Editing a minibinder against an Amycolatopsis protein

The target was the mycothiol-dependent maleylpyruvate isomerase metal-binding domain-containing protein from Amycolatopsis.

Target sequence: MLEAIDVHADALKRAALTAGPAAPVPNCPKWTVHDLVTHIASVHCAAIGLVLDRPLPPTPPPDWADVLGWWDGQRLALREALVRNPGSPWTGRLAHATAIHRLDAESALARPVPARLSPEFAPGAGELVCAVVLPGSAGCRGGDRLPAVRPARGECGT

Starting binder: MLSEEERRRLELYMVADMFYIAELSLFRRLKGLGYVTEEEIEELERAMELIERMMRGESPLTPEEVEREVDRIIARVRRRIRERRAA

This is the structural model for those sequences.
């Protein structure tokens, strides 16, 4: 889980740099890539406070030139906080949120690569449905899985 | 210096905002994959509007009331997805 947060954050950062700060984010229609990065950086910052019981609002730098480096610092501090608090429910929640926003950043690329999820993203509709359908369940990553949801027709044979 | 109650309210607000935005983005992706209906997206967008109004100070609800209502909406949408799979 801790490694997953960093893997997704790195992939998010790479996609954001490629797409550029002004690119619109299709699945967050009110946002540019700049807004998305500022948002996930603030999420990581606030999570440090929640894990360590220091409830200060996040204050990312407003400029694109500064926000990525600032976020790198928050990522390191967050990892240290989570290592010190291995039972924290925030680890799984952050892995989930960071993974989704990685997909958001990748959807902002001007020439999207074919929509394949990478292995480190834990691909498969079943895992996404489990993460969405069973909120707060520790078992979504460690045990229980829902069958894949297929809307039209079909044999989600799970 | 913020009171303990004011600090707690800010914490609830930030948690709701941080994680419910990710949830809505995920549901929009699931709609594009055919797992979620447009009506369900509209329900989730109303949940986000509740959070946004609270952030602007335009909500008659307390932060706890907003969180409870947002959780109820998300749980209902998730339940309907599960029920479609079971039918």
């Amino acid at each position: 889980m801790l490694e997953a947060i960093d893997v997704h954050a790195d992939a998010l950062k790479r996609a954001a740099l490629t797409a550029g700060p002004a690119a619109p984010v299709p699945n967050c229609p009110k946002w540019t890539v700049h807004d998305l990065v500022t948002h996930i950086a603030s999420v990581h910052c606030a999570a440090i406070g929640l894990v360590l019981d220091r409830p200060l609002p996040p204050t990312p730098p407003p400029d694109w030139a500064d926000v990525l480096g600032w976020w790198d610092g928050q990522r390191l501090a967050l990892r240290e906080a989570l290592v010190r608090n291995p039972g924290s429910p925030w680890t799984g929640r952050l892995a989930h949120a960071t993974a989704i926003h990685r997909l958001d950043a990748e959807s902002a690329l001007a020439r999207p690569v074919p929509a394949r999820l990478s292995p480190e993203f834990a691909p498969g509709a079943g895992e996404l449905v489990c993460a969405v359908v069973l909120p707060g369940s520790a078992g979504c990553r460690g045990g229980d899985r829902l069958p894949a949801v297929r809307p039209a027709r079909g044999e989600c044979g799970t | 210096m913020l009171s303990e109650e004011e600090r707690r309210r800010l914490e609830l607000y930030m948690v709701a905002d941080m994680f419910y935005i990710a949830e809505l983005s995920l549901f929009r992706r699931l709609k594009g994959l055919g797992y979620v209906t447009e009506e369900e997206i509209e329900e989730l967008e109303r949940a986000m509007e509740l959070i946004e109004r609270m952030m602007r100070g335009e909500s008659p609800l307390t932060p706890e009331e907003v969180e409870r209502e947002v959780d109820r909406i998300i749980a209902r949408v998730r339940r309907r997805i599960r029920e479609r799979r079971a039918a």

All structures and outcomes here are model predictions, untested by experiment.

Round 1. For this binder, R28M was predicted to hinder binding, so the starting design remained the reference, the best design so far. In the binder's first helix, Arg28 had hydrogen-bonded to the backbone of target Asn27 and rested against target Pro29. Methionine's side chain cannot donate that bond, a plausible cause, although the variant could not be placed reliably.

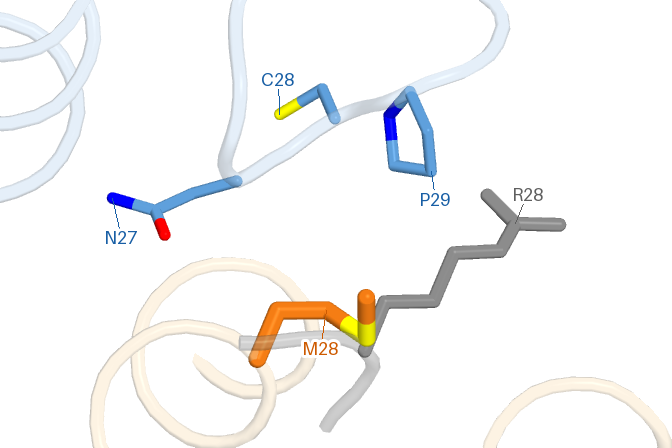
R28M is shown with the old side chain in gray, the new one in orange, and target Asn27, Cys28 and Pro29 in blue. Only one of the repeated predictions is pictured each time, with dashes for its possible hydrogen bonds; the discussion ignores those that don't recur across predictions.

Round 2. Once E11S/S25V/Y35I was in the sequence, predicted affinity was far lower. Binder Glu11 had touched target Leu50, binder Tyr35 had met target Ala125, and binder Ser25 had hydrogen-bonded to target Asp104. Valine lacks the hydroxyl for that bond, but with simultaneous edits and an uncertain pose, blame could not be assigned.

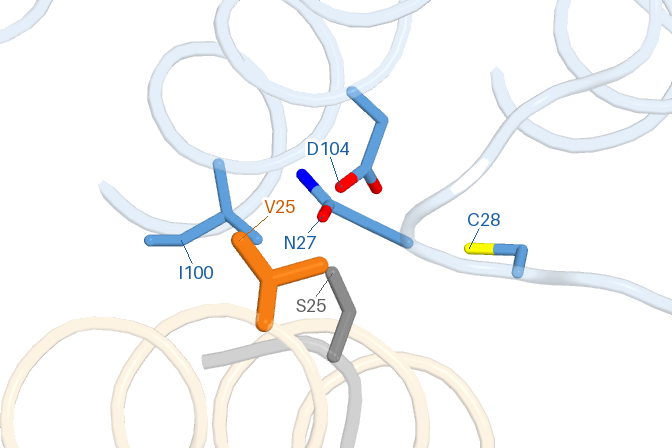
S25V is shown with target Asn27, Cys28, Ile100 and Asp104.

Round 3. Binding-wise, the M18L/E23D variant was modelled as impaired. On the first helix, Met18 had packed against target Val43, while Glu23 had grazed target His96 and Val132. Both replacements have less reach, though no dependable pose showed whether that mattered.

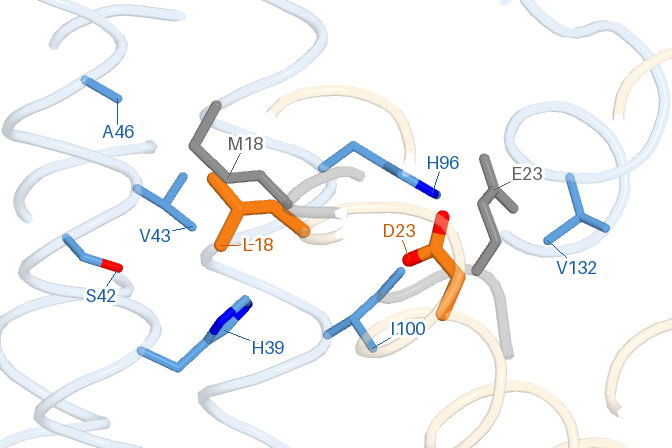
M18L/E23D is overlaid on the reference pose, near target Val43, His96 and Val132.

Round 4. A22G/E52T was predicted to hinder binding severely, and left the binder's placement unresolved. Binder Ala22 had nestled among target Ala97, Ile100 and His101, and second-helix Glu52 had formed a salt bridge with target Lys30. Glycine removes a methyl group and tends to loosen helices, while threonine removes the charge; either could have contributed.

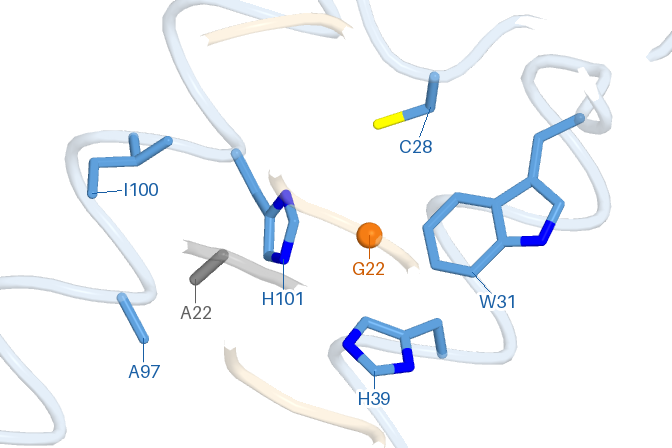
A22G is overlaid on the reference pose, near target Ala97, Ile100 and His101.

Round 5. With E23F/L26V in the sequence, expected affinity was lower. Binder Leu26 had lain against target Ile100 and Val132. Valine may have fallen short of them, or phenylalanine may have crowded the space near target His96, but the new contacts were too uncertain to tell.

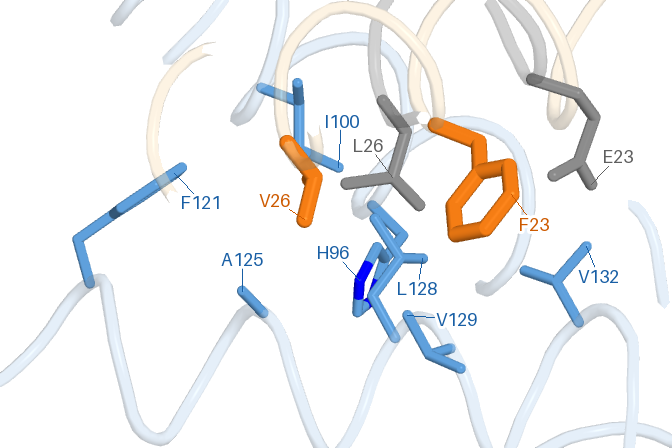
E23F/L26V is shown with target His96, Ile100 and Val132.

Round 6. The Y35I/I81F/R85Q variant was impaired in predicted binding and had no trustworthy pose. Ile81 and Arg85, on the binder's third helix, had made no lasting target contact. That cast suspicion on the loss of binder Tyr35 beside target Ala125, without isolating it.

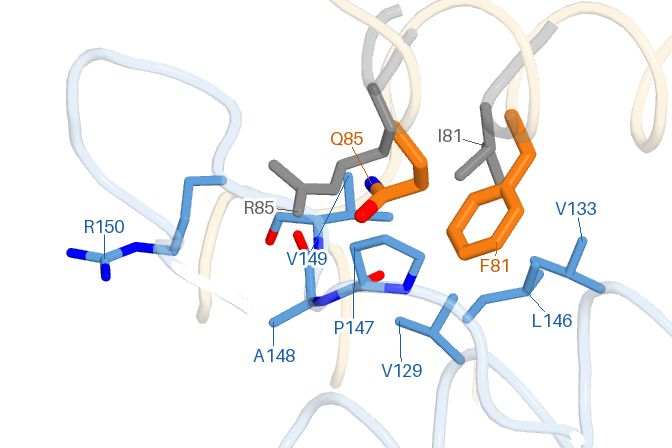
I81F/R85Q is overlaid on the reference pose, near target Val129, Val133 and Leu146 through Arg150.

Round 7. Y35K was computed to hinder binding. It replaced the aromatic loop residue beside target Ala125 with a flexible, charged one, whose contacts could not be established. Every variant lacking binder Tyr35 had fared worse, suggesting that the ring was useful in the starting design, which was still the reference.

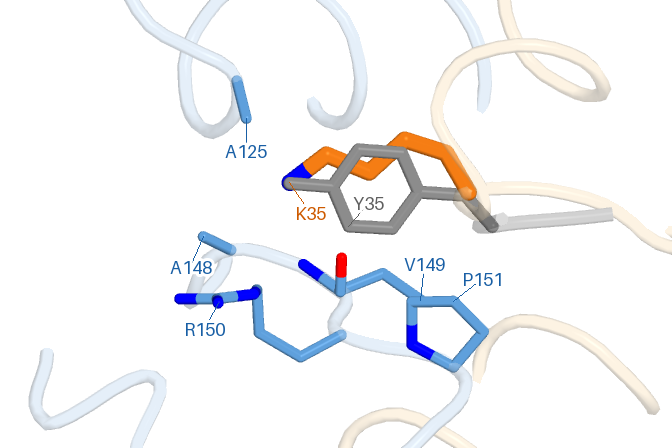
Y35K is overlaid on the reference pose, near target Ala125 and Ala148 through Pro151.

Round 8. Once E11V was in the sequence, predicted affinity was far higher, and the variant became the reference. On the first helix, Glu11 had held a charge next to the target's nonpolar Leu50. The binder shifted, and valine settled against target Pro55, Leu56 and Pro57, a hydrophobic stretch that probably suited it better. Binder Leu12 now covered target Leu50, and binder Arg8 touched target Pro55 and formed a salt bridge with target Asp53, while binder Arg28 left target Pro29.

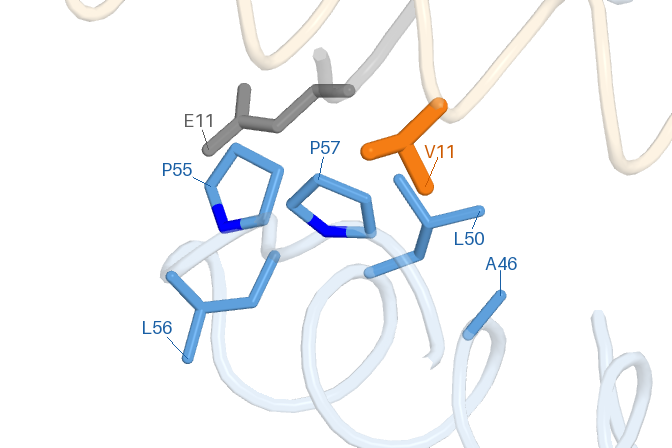
E11V is shown with target Leu50, Pro55, Leu56 and Pro57.

Round 9. Binding-wise, the I21K variant was predicted to be impaired, and it was set aside. The pose moved, yet lysine on the first helix met target Trp31 and His39 just as isoleucine had. The contacts did not explain the decline.

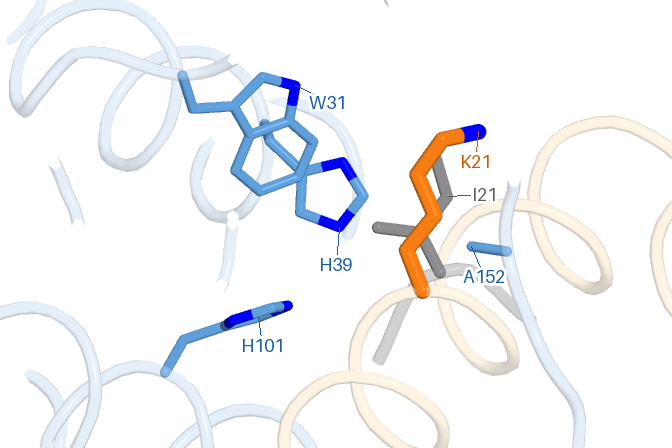
I21K is shown with target Trp31, His39, His101 and Ala152.

Round 10. For this binder, L2M/R78L/I81V was predicted to help binding, and all three edits entered the reference. Third-helix Arg78 had leaned on target Gly126, Val129 and Cys130, and nearby Ile81 had brushed target Gly126; none of the new residues held a steady contact. As the pose adjusted, binder Arg28 gained packing against target Asn27 and Pro29, while binder Arg29 lost its salt bridge to target Asp104. The benefit may therefore have been indirect.

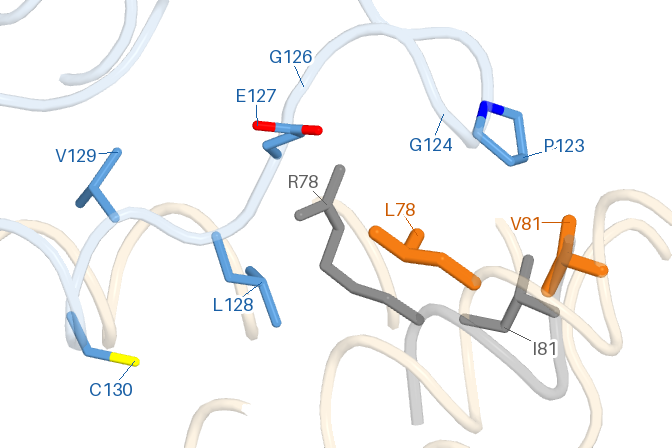
R78L/I81V is shown with target Gly126, Val129 and Cys130.

Round 11. With M18G/M48I in place, computed affinity was higher, and both edits were carried forward. Binder Met18 had contacted target His39, Ser42, Val43 and Pro58, whereas glycine only skimmed the surface. Second-helix position 48 stayed out of steady contact. Removing bulk may have let the first helix reseat: its Arg8, Leu10 and Met14 gained packing against target Asp53, Leu56 and Ala46, respectively, although some contacts with target Pro55 and Pro57 disappeared. Neither edit was tested alone.

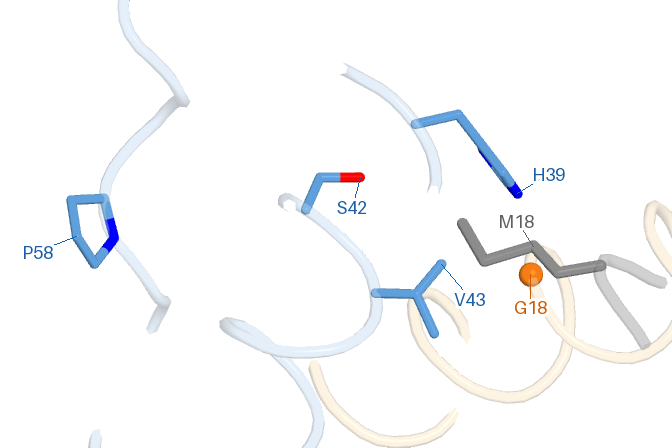
M18G is shown with target His39, Ser42, Val43 and Pro58.

Round 12. The I21K/F27L/E40D variant was essentially unchanged in predicted binding, so the reference stood. Binder Lys21 kept isoleucine's partners, binder Leu27 newly reached target Leu128, and second-helix position 40 had no steady partner. Binder Arg29 regained its salt bridge to target Asp104, while binder Arg28 lost packing against target Asn27. These changes may have been minor or cancelled out.

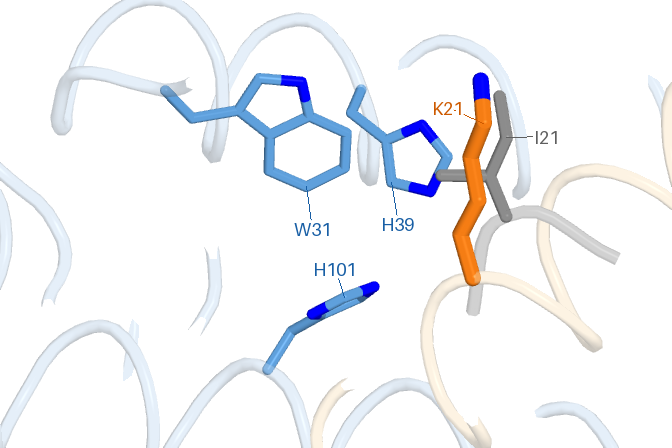
I21K is shown with target Trp31, His39 and His101.

Round 13. A22H was predicted to hinder binding greatly, and no reliable pose emerged. Alanine's methyl group had fitted among target Ala97, Ile100 and His101, where an imidazole ring probably had too little room.

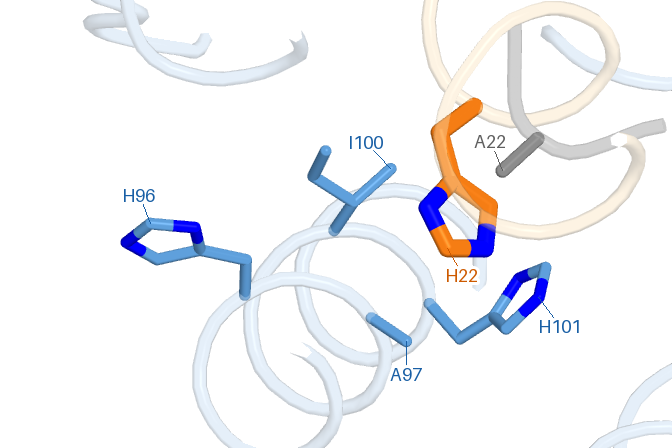
A22H is shown with target His96, Ala97, Ile100 and His101.

Round 14. Once I21K/E40D was in the sequence, expected affinity was about the same, and the edits were not kept. In a shifted pose, binder Lys21 retained target His39 but lost target Trp31, and binder Asp40 found no steady partner. Comparison with round 12 suggested that F27L mattered little, and lysine's cost in round 9 apparently depended on the surrounding sequence.

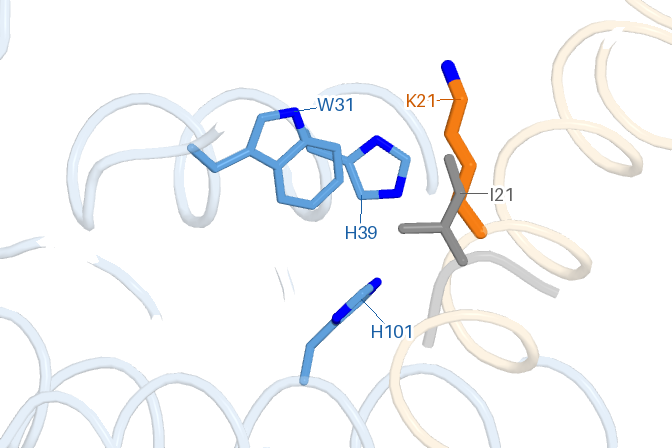
I21K is shown beside target Trp31, His39 and His101.

Round 15. Binding-wise, the A22G/L30M/V81L variant was modelled as badly impaired. Binder Gly22 only grazed target Ile100 and His101, and the displaced first helix lost packing against target Asp53, Pro57 and Trp90. Closer contact between binder Met30 and target Leu117 did not compensate, nor did a restored salt bridge to target Asp104; binder position 81 stayed uninvolved. Together with rounds 4 and 13, this suggested that binder position 22 favored alanine's size, although glycine was never tried alone.

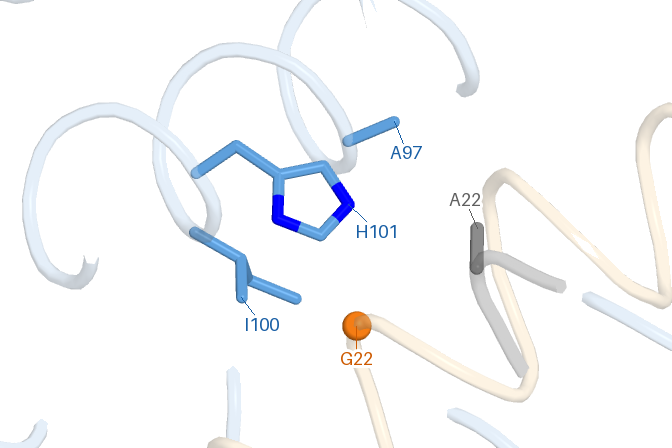
A22G is shown with target Ala97, Ile100 and His101.

Round 16. E23D/R29A/L33A was predicted to hinder binding sharply. Binder Asp23 preserved glutamate's hydrogen bond to target His96, making the alanines the likelier cause. Binder Arg29 had hydrogen-bonded to target Ser107 and the backbone of target Leu103 and, with binder Leu33, had covered target Leu117. The short replacements lost all of this, and in the altered pose binder Arg28 also let go of target Asn27.

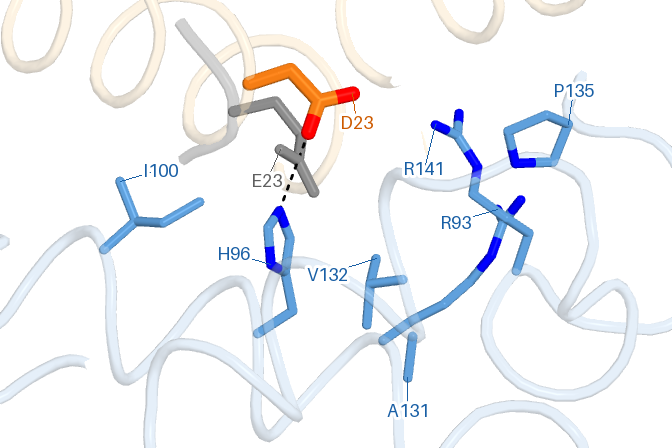
E23D is shown with target Arg93, His96 and Ile100.

The best design came from round 11. It carried L2M/E11V/M18G/M48I/R78L/I81V and was predicted to bind far better than the start, with a confidently modelled interface.

Final binder: MMSEEERRRLVLYMVADGFYIAELSLFRRLKGLGYVTEEEIEELERAIELIERMMRGESPLTPEEVEREVDRIIARVLRRVRERRAA

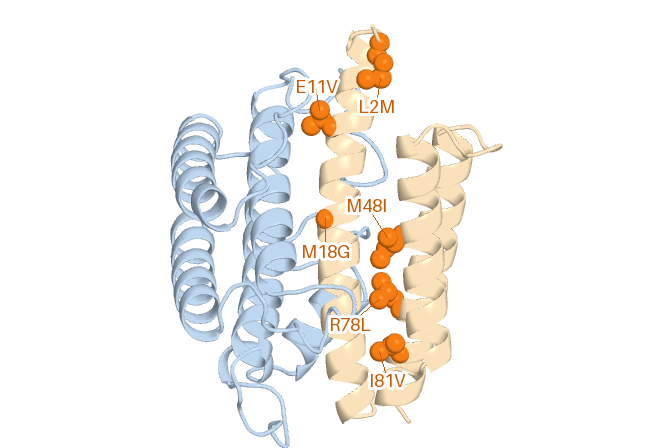
The final complex is shown with the target in pale blue, the binder in pale orange and the changed side chains as orange spheres.

The predictions favor an interface carried by the binder's first helix. The clearest preference is for nonpolar valine over glutamate at position 11, facing target Leu50 and Leu56. Binder Leu12, Val15 and Phe19, never edited, extend this hydrophobic face toward target Ala46 and Trp90. Position 22 favors alanine against target Ala97, Ile100 and His101, and position 18 accepts glycine, at least alongside M48I.

Farther along, the favored design keeps hydrogen-bond donors: binder Ser25 for target Asp104, binder Arg28 for the backbone of target Asn27, and binder Arg29 for target Ser107 and the Leu103 backbone. Nonpolar binder Leu33 covers target Leu117. The predictions argue against histidine or glycine at binder position 22, removing the arginine at 28, or trimming 29 and 33 together.